The target was a bacterial Rieske domain-containing protein.

Target sequence: MSLTGCELSKQLIGICETRVPQDPESWKLSNNMIEIDLNRVPELSQAGNAIRLENDSLPVRVLVVHGIDNNYHAFKNRCTHYSGGRRIDPVPGKPLIRCCSIGKATFDYEGKVISGPAEKELTKYPVEIKESKLFISLQR

Starting binder sequence: GRDAFLDEMLALAEALLAEYQALYARGKSAVDPEELEARIEKLFDAIHHKAEVAFADESVPLTPSQMARVKRINNAQEGLDALFAKVMQ

Structure prediction before any mutation:
Amino acid sequence: MSLTGCELSKQLIGICETRVPQDPESWKLSNNMIEIDLNRVPELSQAGNAIRLENDSLPVRVLVVHGIDNNYHAFKNRCTHYSGGRRIDPVPGKPLIRCCSIGKATFDYEGKVISGPAEKELTKYPVEIKESKLFISLQR
Amino acid sequence: GRDAFLDEMLALAEALLAEYQALYARGKSAVDPEELEARIEKLFDAIHHKAEVAFADESVPLTPSQMARVKRINNAQEGLDALFAKVMQ
């Protein structure tokens, strides 16, 4: 029992650590393509870090991970365990993504189920880097 | 604050669970699975967003009364997940 009461509360009700970018103008959606200006998102600069993208204009929630493999990975930010109301986070120091819940559904960077109660893979979006910009295709 | 957040989310979570438990008791076909899933997603999303505000200052511990309400919210969330699983069988 090493969790604080606040940490346990977050786990119980499914609160993730990943945050939206501080600069809301650092990314935009057009033609089902998310474009992120990496120079404006220091939160994503270190391997192992992640941001989430969500607002009223975006039709889905998106998790963007700067993986410990130094590649960028983008997922629909929805755990595939049961109702789909929960979000996902990267696992510190490991090439894994985990549902923010006590159930701990766990996936690899391809979205494939590794352990826990989930039976379906995460939805992964294609990612392309061009210069200092990251492009994420939501079409398929 | 924390108490307002917990009271609101607990009331909504338990009400949603009770509503669909009552429908399910009339028969599995009385529950529309797409509607239930949409309602669950909306509730869990509200909990997540409001909790980010309510628990922004992590240095303040929860009282035993607050933790009890967190546990009740989790129980309702698990109940909704279990009910959804039954509906989908």

All structures and binding effects described here, however plausible, were computed rather than measured.

With H49→E, predicted binding held steady. Histidine at this position in binder helix 2 hydrogen-bonded to target E54, whereas glutamate found no lasting partner, which suggested that the bond contributed little. The starting design remained the running best.

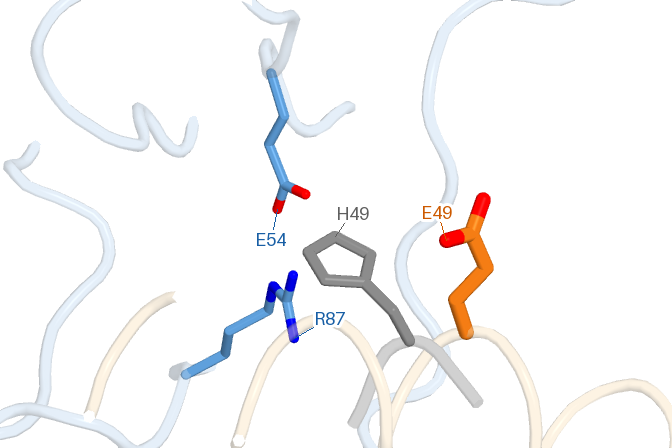
H49→E beside target E54 and R87, with the old side chain in gray, the new one in orange and target residues in blue. Dashes in these pictures mark polar contacts in a single prediction; a bond that most other predictions lack is treated as absent in the text.

What F5→W produced in the model was essentially unaltered binding. Both aromatic side chains reached from helix 1 to lie against target I13, so the larger ring was apparently accommodated without adding much. The swap was not kept.

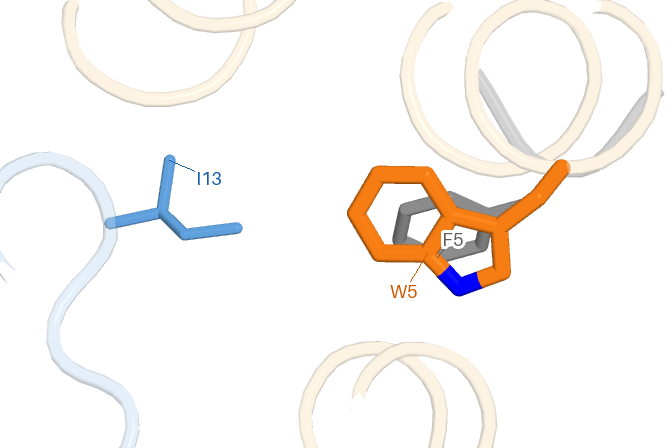
F5→W beside target I13.

When placed in the running best, F44→I seemed inconsequential for predicted binding. The helix 2 phenylalanine rested on target G85 and R86, while isoleucine rested on G84 and R86 of the same loop. That shift appeared tolerable in this background, and F44 stayed.

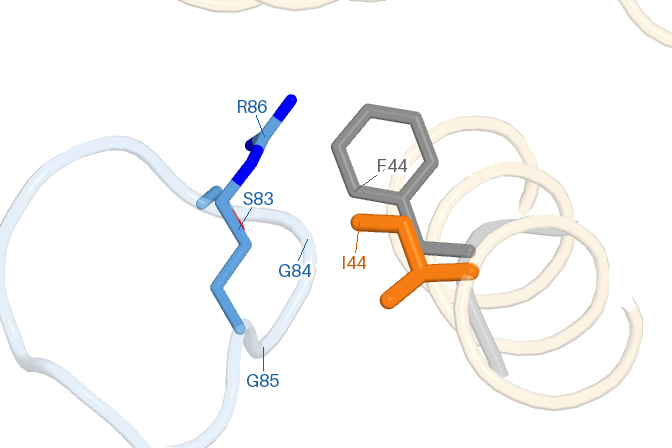
F44→I with target S83, G84, G85 and R86.

For E41→K, computed binding was far lower. The helix 2 glutamate only grazed target R78, G84 and G85, and the lysine variant could not be placed reliably on the target. A positive charge near target R78 may have been repelled, although no dependable structure confirmed this. E41 was retained.

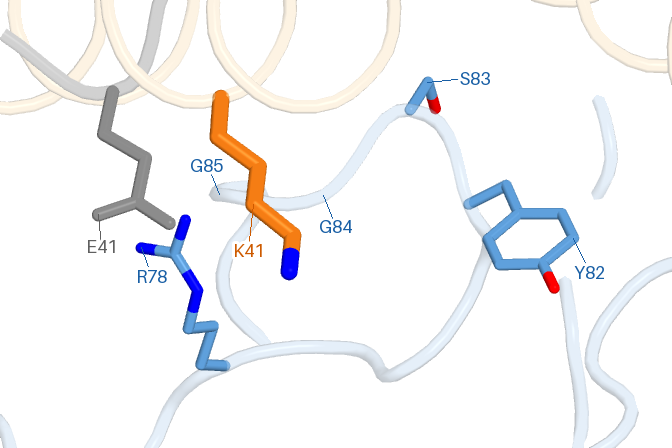
E41→K near target R78, G84 and G85.

The predicted consequence of H48→Q for complex formation was a large gain. In helix 2, histidine lay against target I15 and R87 and hydrogen-bonded to the backbone of target C16. Glutamine preserved these interactions and added packing against target C16 and R52, while binder E41, I47 and E52 gained packing against target R61, I15 and R19, respectively. The flexible, neutral amide probably fitted this site better than the ring. This variant became the running best.

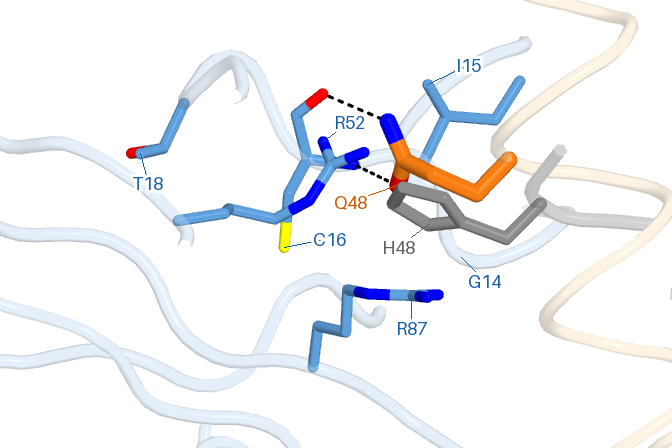
H48→Q among target I15, C16, R52 and R87.

With E37→D, modelled binding weakened. The helix 2 glutamate both packed against target R78 and formed a salt bridge with it. Aspartate kept the bridge and added a hydrogen bond to the backbone of target G84, but lost the packing, perhaps because it was one methylene shorter. The swap was dropped.

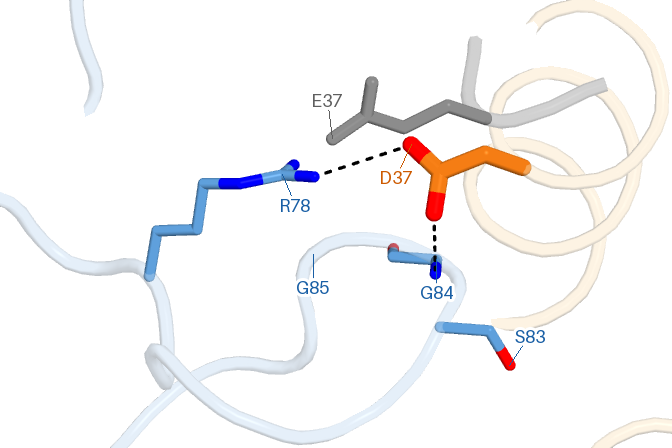
E37→D near target R78 and G84.

What Q48→R produced was much weaker predicted binding. Glutamine had nestled among target I15, C16, R52 and R87, but the arginine variant gave no trustworthy bound arrangement. A longer, positive side chain plausibly suited neither the space nor the neighboring target arginines. Q48 stayed.

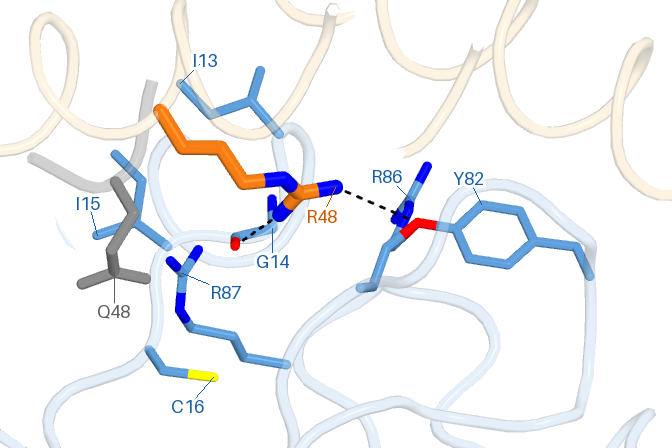
Q48→R with target I15, C16, R86 and R87.

In the running best, E37→Y appeared unfavorable to computed binding. Tyrosine still lay along target R78, but a hydrogen bond replaced the salt bridge. Together with the aspartate variant, this suggested that the position benefited from both negative charge and reach. E37 was retained.

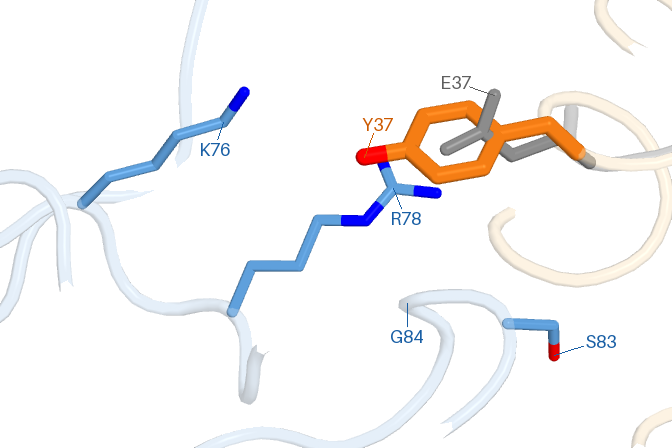
E37→Y near target K76 and R78.

For N74→M, predicted binding was about level. The helix 3 asparagine touched target L12, and methionine extended to target I102 as well. Losses elsewhere, including the contact between binder I47 and target I15, may have offset the added hydrophobic packing. The swap was not kept.

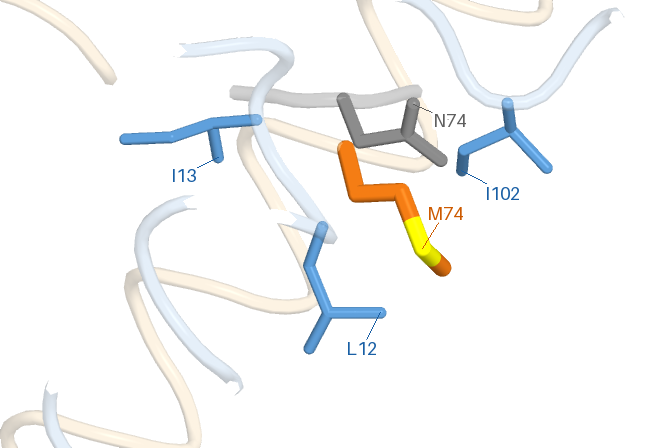
N74→M beside target L12, I13 and I102.

The modelled effect of N74→H on complex formation was a gain. Histidine maintained the packing against target L12 and also hydrogen-bonded to its backbone. Neither asparagine nor methionine had made that bond, so it was a likely source of the improvement. H74 joined Q48 in the running best.

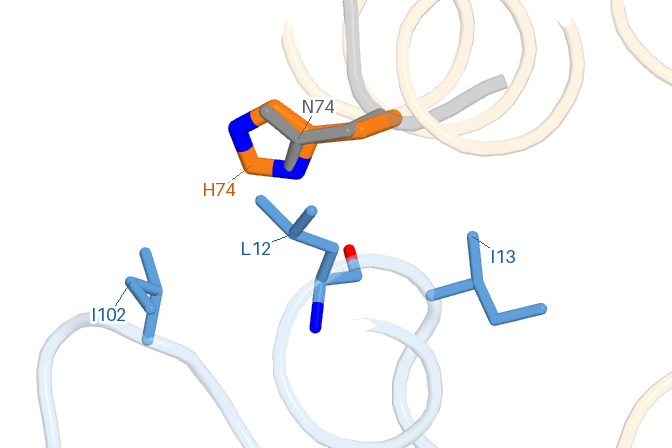
N74→H beside target L12, I13 and I102.

With L62→V, expected binding hardly changed. From the loop between binder helices 2 and 3, leucine contacted target C6, and valine contacted both G5 and C6. Either aliphatic side chain seemed adequate against this target helix, and L62 stayed.

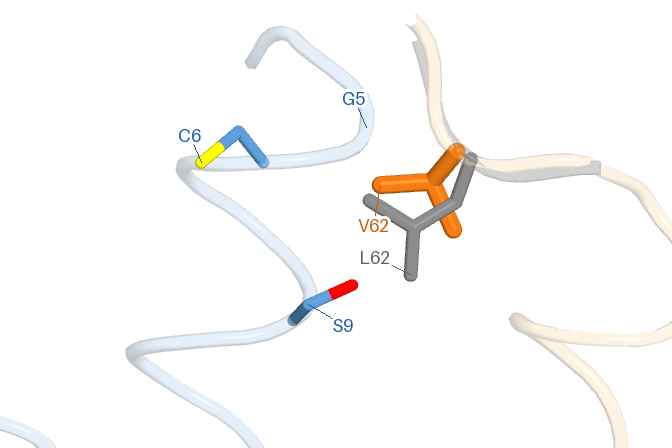
L62→V near target G5, C6 and S9.

What Q77→K yielded in the calculations was far weaker binding. Like the helix 3 glutamine, lysine packed against target I13 and hydrogen-bonded to its backbone, but it also brought a positive charge close to target R86. Repulsion was the probable cause, possibly compounded by lost packing at binder I47, Q48 and F55. Q77 was retained.

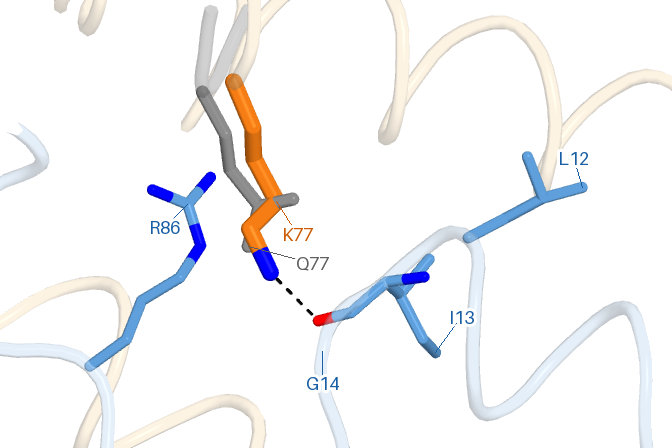
Q77→K with target I13 and R86.

Placed in the running best that now carried Q48 and H74, F44→I seemed unfavorable to predicted binding. As before, packing moved from target G85 to G84 and persisted at R86. These contacts did not explain why a previously neutral swap now carried a cost. F44 stayed.

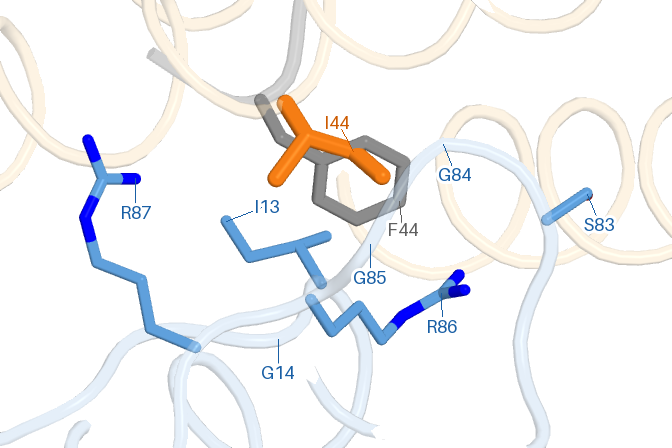
F44→I with target I13, G84, G85 and R86.

For A51→G, computed binding was higher. The helix 2 alanine had rested on target I15, which glycine only brushed, and binder F55 gained contact with target S9. Removing the methyl group may have let the neighboring surface settle closer, although glycine usually destabilizes helices and the contacts gave no firm explanation. G51 was carried into the running best.

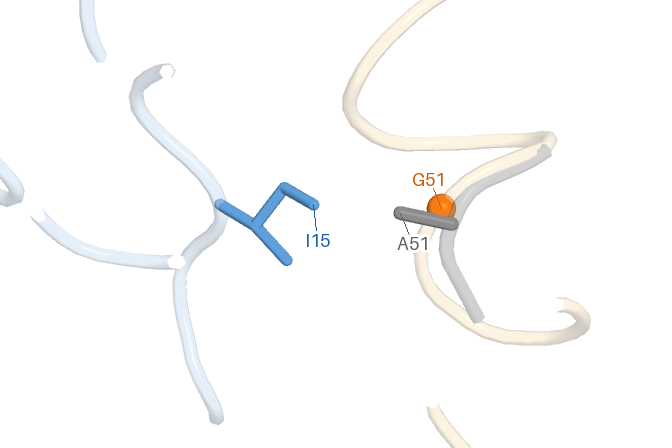
A51→G beside target I15.

The predicted result of E52→W for complex formation was a loss. Both side chains reached from helix 2 to target R19, but only glutamate formed a salt bridge with target R52. Aromatic bulk apparently could not replace that charge pairing, so binder E52 was retained.

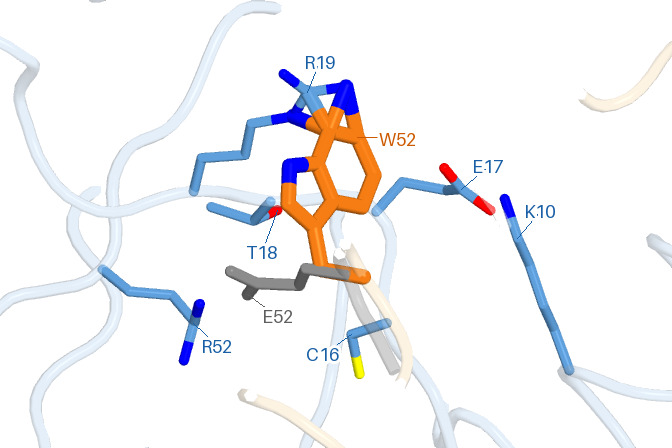
E52→W near target R19 and R52.

With F5→T, modelled binding weakened sharply. Threonine gave up the steady contact with target I13, and although binder M9 now touched that residue, binder I47 lost its hold on target I13 and I15. Since tryptophan had been tolerated, the position seemed to need a large hydrophobic side chain. F5 stayed.

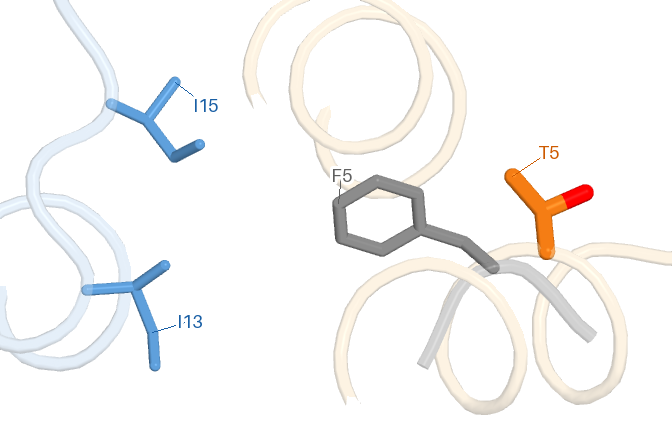
F5→T beside target I13 and I15.

What Q48→E produced was weaker predicted binding. Glutamate kept the contact with target I15 and the hydrogen bond to the target C16 backbone, and formed a salt bridge with target R52. However, it lacked glutamine's packing against target C16, R52 and R87, suggesting that fit mattered more here than complementary charge. Q48 was retained.

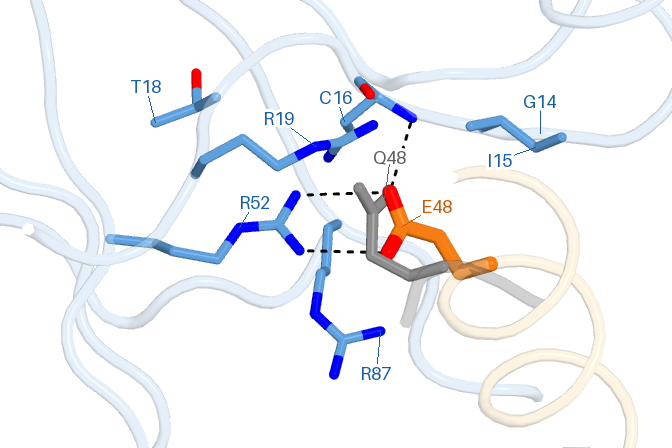
Q48→E among target I15, C16, R52 and R87.

In the running best, E58→D appeared to make little difference to computed binding. This binder loop glutamate touched target C6 and formed a salt bridge with target K10, but also lay near the acidic target residues E7 and E17. Aspartate kept only the C6 contact, so lost attraction and relieved repulsion may have cancelled. The swap was not kept.

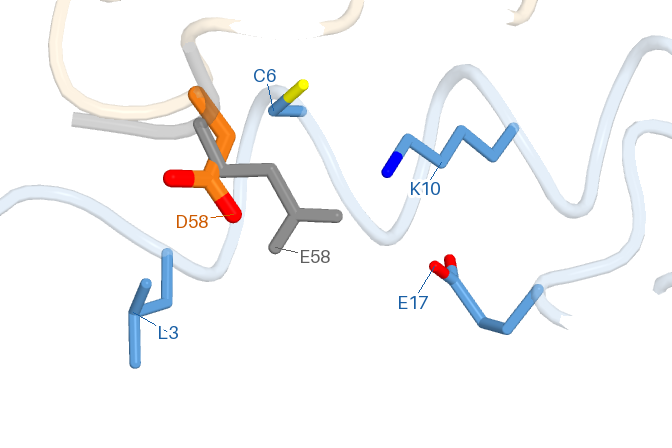
E58→D near target C6, K10 and E17.

The best design overall combined H48→Q, A51→G and N74→H. It had a confidently modelled interface and was predicted to bind far better than the starting design.

Final binder sequence: GRDAFLDEMLALAEALLAEYQALYARGKSAVDPEELEARIEKLFDAIQHKGEVAFADESVPLTPSQMARVKRIHNAQEGLDALFAKVMQ

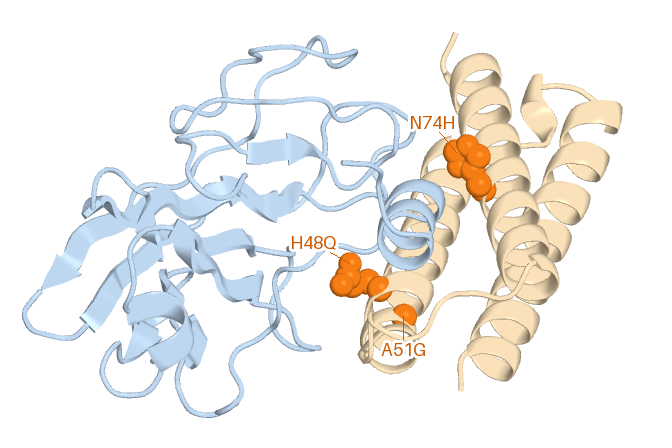
The whole final complex, with the target in pale blue, the binder in pale orange and the side chains that differ from the start as orange spheres.

Overall, the predictions favored a binder whose helices 2 and 3 covered the hydrophobic target residues L12, I13 and I15, bonded to the nearby backbone and met the surrounding arginines with acidic side chains. The preferred backbone partners were glutamine at binder position 48, for target C16, and histidine at 74, for target L12. Glutamate was favored at binder positions 37 and 52, facing target R78 and R52, and at 41, which paired with target R61 in the final design. Binder D45 and D81 also formed salt bridges but were not varied. Elsewhere on the binder, the models preferred a large aromatic residue at 5, phenylalanine at 44 and glycine at 51, while positions 49, 58 and 62 tolerated the swaps tried. They argued most strongly against positive charge at 41, 48 or 77 and a small polar residue at 5, and also against shortening E37, removing the charge at 37 or 52, or making position 48 acidic.